Q: The target is a bacterial DUF2442 domain-containing protein: MDRATPLIRSVATPAHARVSIDASDGNRYEADLSSLSAVYCFPPDAAEWSRVSIDSDGLALVWASGFEVHVDQIIGLATRAEPIASRMVRS

The starting binder is a nanobody: QVQLVESGGGLVQPGGSLRLSCAASRSLSGFIETGWYRQAPGKERESVASHYNGGSIVYADSVKGRFTISRDNAKNTVYLQMNSLKPEDTAVYYCTTLRFRTREESWGQGTQVTVSS

A model of the two together, with the target as the first chain:
Amino acid sequence: MDRATPLIRSVATPAHARVSIDASDGNRYEADLSSLSAVYCFPPDAAEWSRVSIDSDGLALVWASGFEVHVDQIIGLATRAEPIASRMVRS
Amino acid sequence: QVQLVESGGGLVQPGGSLRLSCAASRSLSGFIETGWYRQAPGKERESVASHYNGGSIVYADSVKGRFTISRDNAKNTVYLQMNSLKPEDTAVYYCTTLRFRTREESWGQGTQVTVSS
């Protein structure tokens, strides 16, 4: 790959099927993952959705159910991306 | 463990086409990524195309518009259609699968693609 893949530094689950990640490229991505709801082990409700971790290499989110999503998928499905530093200044 | 066997490599002239196949020993259901990497002599291995669970596809910029990844779930087979081949596409092409929860990463033995007149 000609450019480095962004790594996931942090994750939040603001609602079922939604994630917000801070990535190593300096951006925050907010994504709606509901298009993946038929994928193997997709968490069925908000309680199971909140049981997410960042894989040890920072390349994926992994749920306790066994569902996984790659950072490239998150970015491709993002509904919003914004610089983290700009957001920090405004808050 | 899944075993992956690539086929379809060979020698082709510039502008030509090849179709690579990757037969998996079992269902690829549950793997986050099935994809193709390549390594040219003296260069680092690079991602070419990735097919993610749920149908998302990502290509390296150098192959966009020329290569197409696809998957036949009934045959447990992943394909890479390579059109408009260039000498810089010369490499060993590897099929891969990845699952993060179990840290399972599998690679085939590779198939040589050579683009030369």

Where does it sit?

A: Against target strand residues A60, V62 and E68 to H70, flanked by helical D72 and Q73 and by loops carrying V39, Y40 and D55. Numbering is sequential along each chain, not by antibody convention. All structures and binding effects here are computed, not measured.

Q: The first candidate swaps G30A, S56F and F100Y in the binder. What happens?

A: Originally, G30 grazes target Y40 and S56 grazes target Q73. F100 lies against target D55, L59, A60 and H70, with a backbone hydrogen bond to E68. By the model, the candidate is more likely to bind, and becomes the baseline for comparison. A30 now rests on target Y40, F56 covers target D72, Q73 and G76, and Y100 keeps the old contacts, while binder Y52 loses its hydrogen bond and packing with target D72. Added packing may explain the gain, though no swap is isolated.

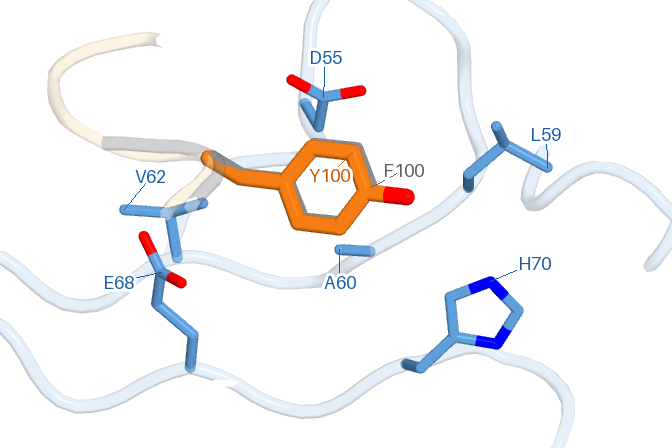
F100Y near target D55, L59, A60 and H70, with the old side chain gray, the new orange and the target blue. The close-ups each come from a single predicted structure, whose polar contacts are dashed; the text goes by what most predictions agree on, which may be fewer bonds.

Q: What about N53W with F56R?

A: N53 touches target V39 and makes a backbone hydrogen bond to Q73, while F56 covers the target helix. The model finds this pair far less likely to bind and cannot place it reliably. Tryptophan may be too bulky, or arginine a poor substitute for the ring.

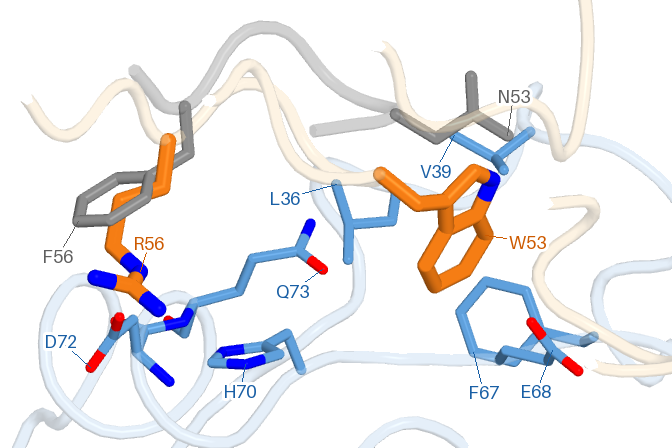
N53W and F56R overlaid on the baseline pose, near target V39, D72 and Q73.

Q: And Y52S with Y100R?

A: Y52 leans on target H70 and Q73, and Y100 on the target patch around L59 and A60. Predicted binding becomes far less likely, with no dependable pose. Losing both rings probably strips packing from around target H70.

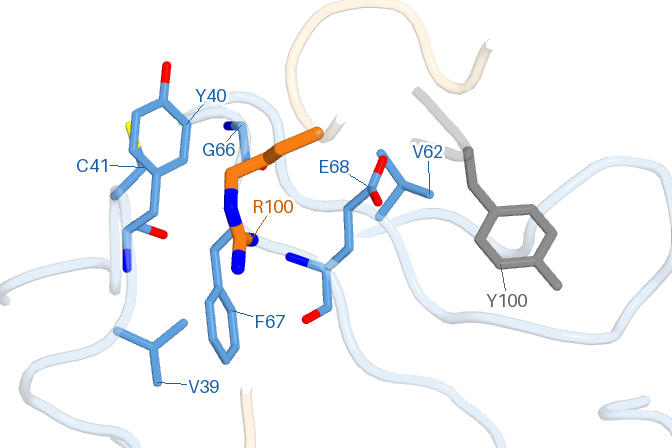
Y100R overlaid on the baseline pose, near target Y40, V62 and E68.

Q: How do S29T and R101K fare?

A: S29 brushes target Y40. R101 contacts target V62 and A64, hydrogen-bonding to the A64 backbone and, through a backbone bond, to E68. The model rates this candidate more likely to bind, so it becomes the baseline. T29 still only brushes Y40, while K101 keeps both bonds and lies against target V62 and G66. Lysine's smaller charged tip may fit better, but such similar contacts hardly explain the gain.

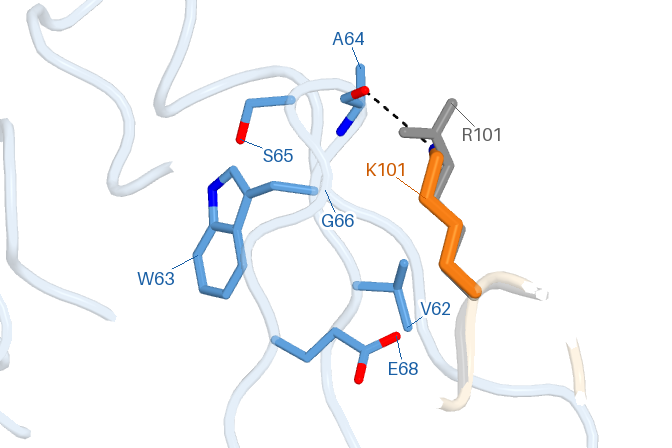
R101K near target V62, A64, G66 and E68.

Q: What do V58R and Y100N do?

A: V58 just reaches target D72, and Y100 spans target D55, L59, A60 and H70. The candidate is far less likely to bind, by the model, and its placement is uncertain. Small, polar asparagine may fail to cover that patch, whatever arginine offers the acidic D72.

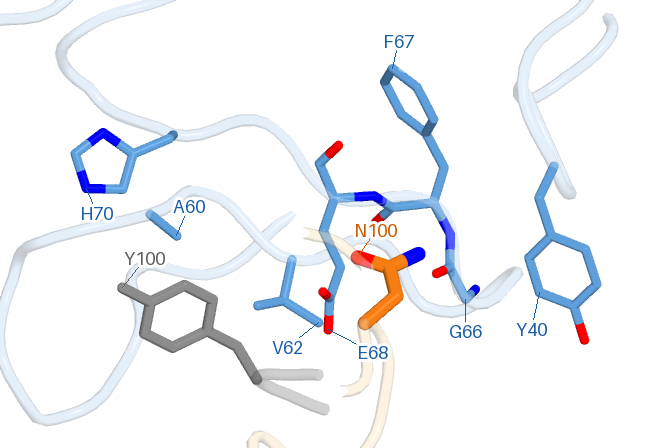
Y100N overlaid on the baseline pose, near target A60, E68 and H70.

Q: What about Y52Q with N53L?

A: Both old residues meet target Q73, with Y52 also on H70 and N53 on V39. Binding is far less likely in the model, and no clear pose emerges. Glutamine lacks a broad ring and leucine a polar amide; either loss could matter.

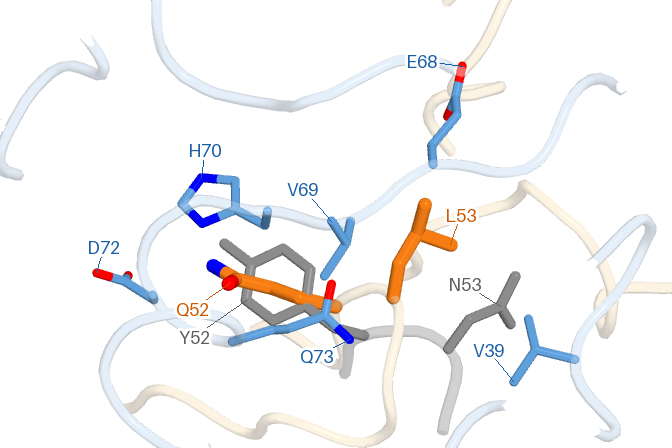
Y52Q and N53L overlaid on the baseline pose, near target V39, H70 and Q73.

Q: And I32Y with R99K?

A: I32 sits on target E68, V69 and H70, and R99 hydrogen-bonds to the target G66 backbone. This candidate is predicted to be far less likely to bind, without a trustworthy pose. Tyrosine may crowd the strand, or the shorter lysine may miss the bond.

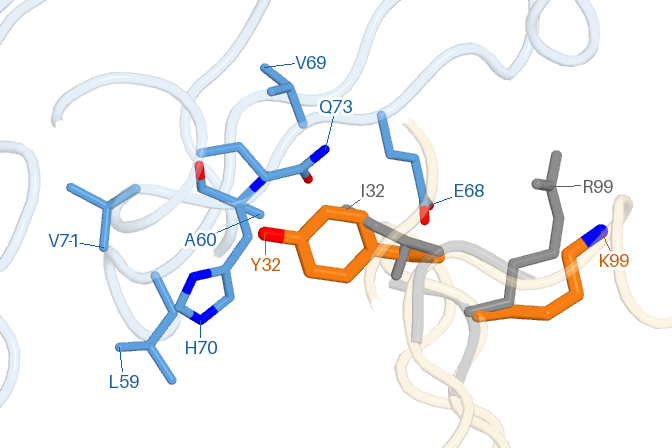
I32Y and R99K overlaid on the baseline pose, near target E68, V69 and H70.

Q: Suppose the swaps are N53S and R99Y?

A: N53 contacts target V39 and Q73, and R99 bonds to target G66. The modelled chance of binding drops sharply, leaving the pose unresolved. Serine may be too short to reach V39, and tyrosine may not reproduce arginine's bond.

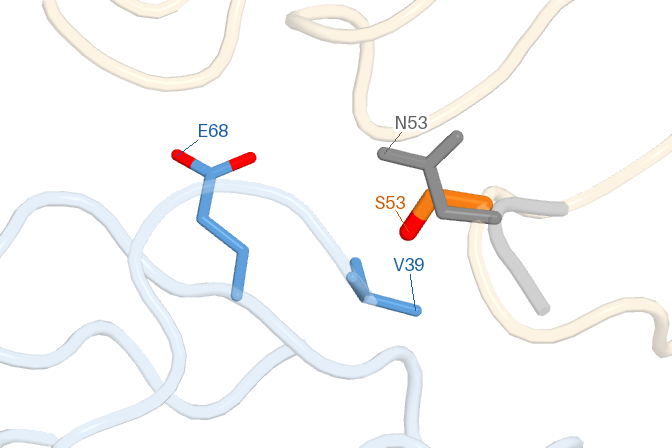
N53S overlaid on the baseline pose, near target V39 and E68.

Q: F56S and Y100F restore two starting residues. What follows?

A: F56 currently rests on target D72 and Q73, and Y100 on the patch around target L59. The model judges the candidate far less likely to bind and settles on no pose. Lost helix packing or the missing hydroxyl could contribute, though the starting design does dock with both residues.

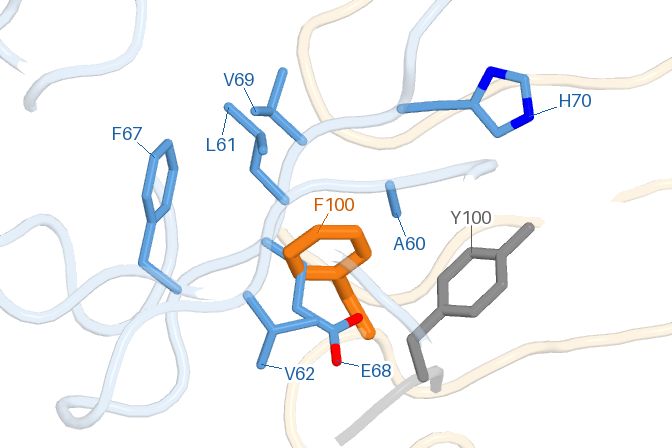
Y100F overlaid on the baseline pose, near target A60, E68 and H70.

Q: How about F56Y with K101R?

A: F56 touches target D72 and Q73, while K101 touches target V62 and G66 and bonds to A64 and E68. This one is less likely to bind, by the model. Yet R101 keeps those contacts, Y56 adds target G76, and binder Y52 and V58 both press on target D72, with Y52 regaining its hydrogen bond. The contacts do not explain the decline.

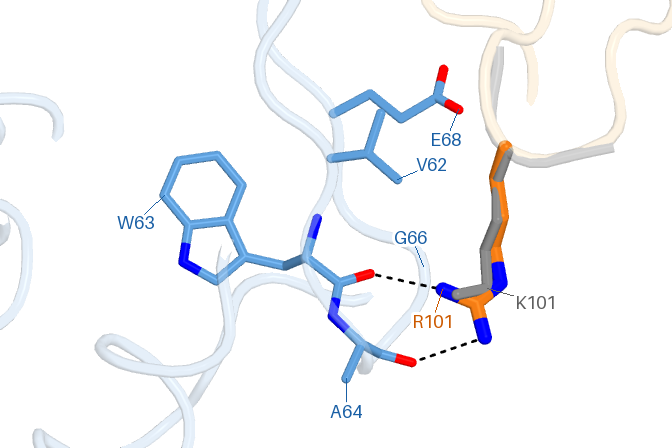
K101R near target V62, A64, G66 and E68.

Q: And I32K with Y52H?

A: I32 lies along target E68 to H70, and Y52 meets target H70 and Q73. The prediction makes binding far less likely, with no reliable placement. Burying lysine's charge may be costly even beside E68, and histidine offers a smaller ring.

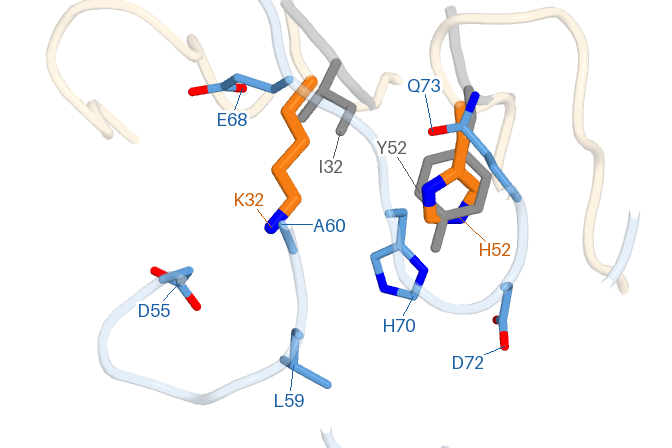
I32K and Y52H overlaid on the baseline pose, near target E68, H70 and Q73.

Q: What comes of T29S with I32L?

A: T29 skims target Y40, and I32 contacts target E68, V69 and H70. The model finds binding more likely, and both swaps enter the baseline. S29 and L32 keep the same partners, while binder K101 gains a hydrogen bond to the target W63 backbone and leaves G66. Leucine's different branching may seat the binder better against the strand, though its effect is not isolated.

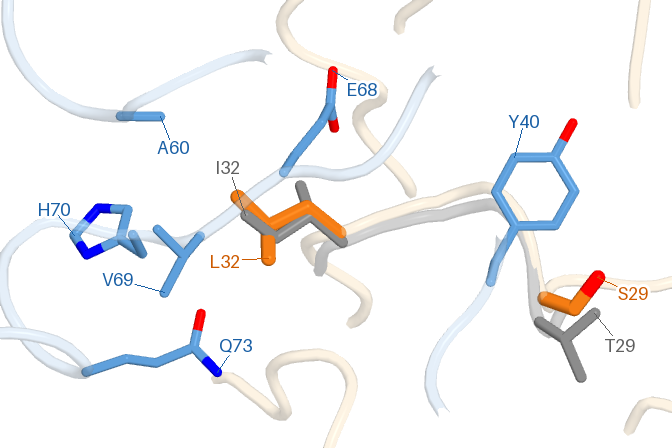
I32L and T29S near target Y40, E68, V69 and H70.

Q: What about Y52N, G54Y and F56H together?

A: Y52 meets target H70 and Q73, G54 lightly touches target L36 and V39, and F56 covers target D72, Q73 and G76. The trio is far less likely to bind, by the model, and has no convincing pose. Smaller, more polar residues at 52 and 56 may lose packing, and tyrosine may not fit where glycine does.

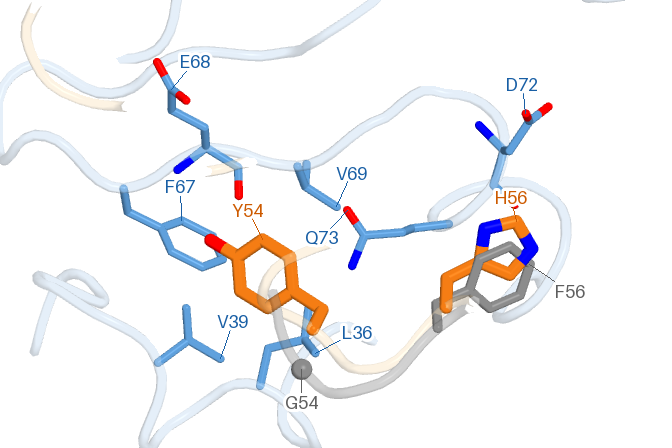
G54Y and F56H overlaid on the baseline pose, near target L36, V39, D72 and Q73.

Q: And Y52Q with F56Y?

A: The two old rings share target Q73 and between them cover H70, D72 and G76. Predicted binding is far less likely, and the pose is uncertain. F56Y retains a pose when paired with K101R, so suspicion falls more on losing the ring at 52.

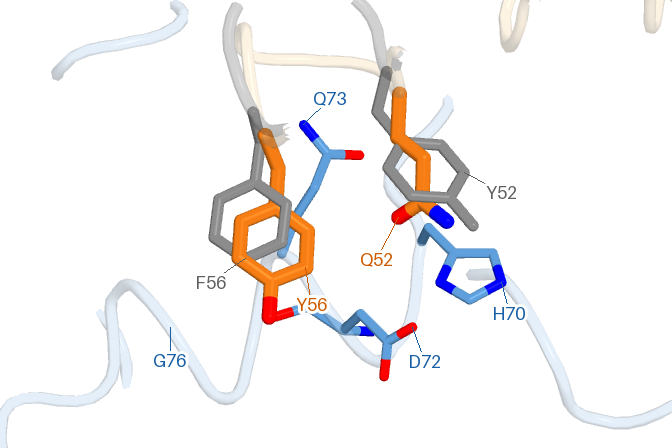
F56Y and Y52Q overlaid on the baseline pose, near target H70, D72, Q73 and G76.

Q: How do A30G and Y100F compare?

A: A30 rests on target Y40, and Y100 on target D55, L59, A60 and H70. The model considers the candidate far less likely to bind. G30 only grazes Y40, while F100 keeps all its partners. Binder K101 trades its bond to target W63 for contact with G66, and binder Y52 again touches and bonds to target D72. The lost methyl, glycine's flexibility or the lost hydroxyl could each be responsible.

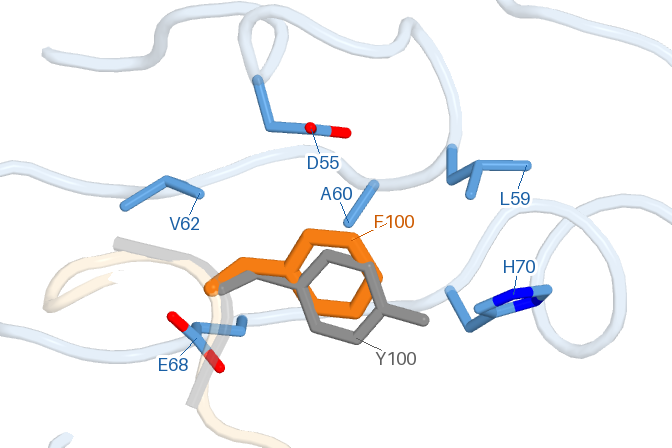
Y100F near target D55, L59, A60 and H70.

Q: What about L32Y with Y52L?

A: L32 lies on target E68, V69 and H70, and Y52 on target H70 and Q73. By the model, binding is far less likely, with no credible pose. Exchanging ring and branched chain probably spoils the fit around H70.

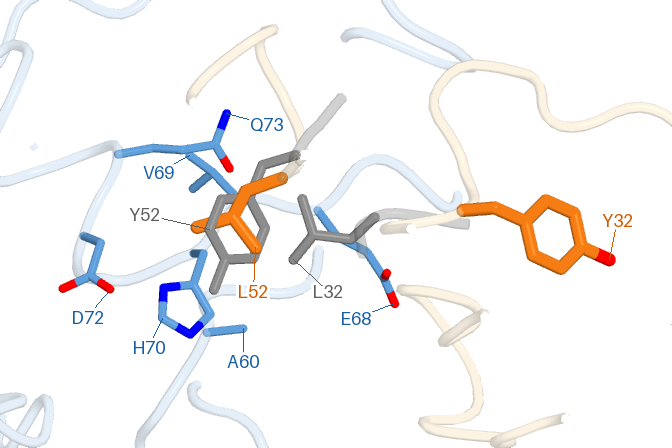
L32Y and Y52L overlaid on the baseline pose, near target E68, V69, H70 and Q73.

Q: Which design comes out best?

A: The baseline carrying G30A, I32L, S56F, F100Y and R101K: QVQLVESGGGLVQPGGSLRLSCAASRSLSAFLETGWYRQAPGKERESVASHYNGGFIVYADSVKGRFTISRDNAKNTVYLQMNSLKPEDTAVYYCTTLRYKTREESWGQGTQVTVSS

The model rates it far more likely to bind than the start, with moderate confidence in its interface.

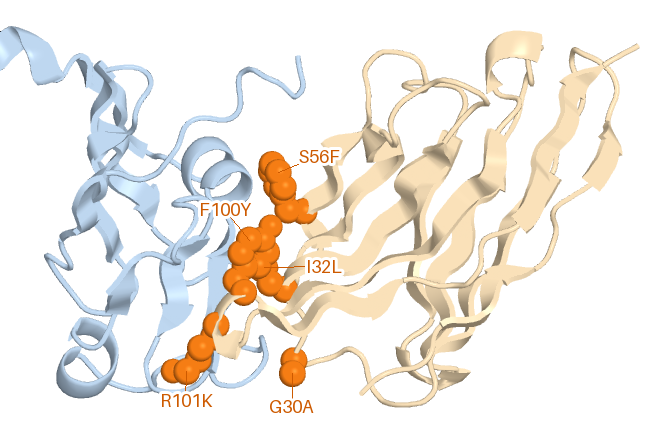
The final complex, with the target pale blue, the binder pale orange and the changed side chains as orange spheres.

Q: So what does this target want from a binder?

A: The predictions favor surrounding target H70 with an aliphatic L32 and aromatic Y52 and Y100, with F56 over the target helix and a small A30 against target Y40. They also favor polar binder anchors: N53 at target Q73, R99 and K101 bonding to the target backbone, and the unchanged R103 forming salt bridges with target D55 and D57.

They disfavor candidates that replace Y52, N53, F56, R99 or Y100, or put a ring or charge at 32. Extra contacts alone, including binder Y52's bond to target D72, do not ensure a better prediction. Since every candidate combines swaps, these preferences are inferences from combinations.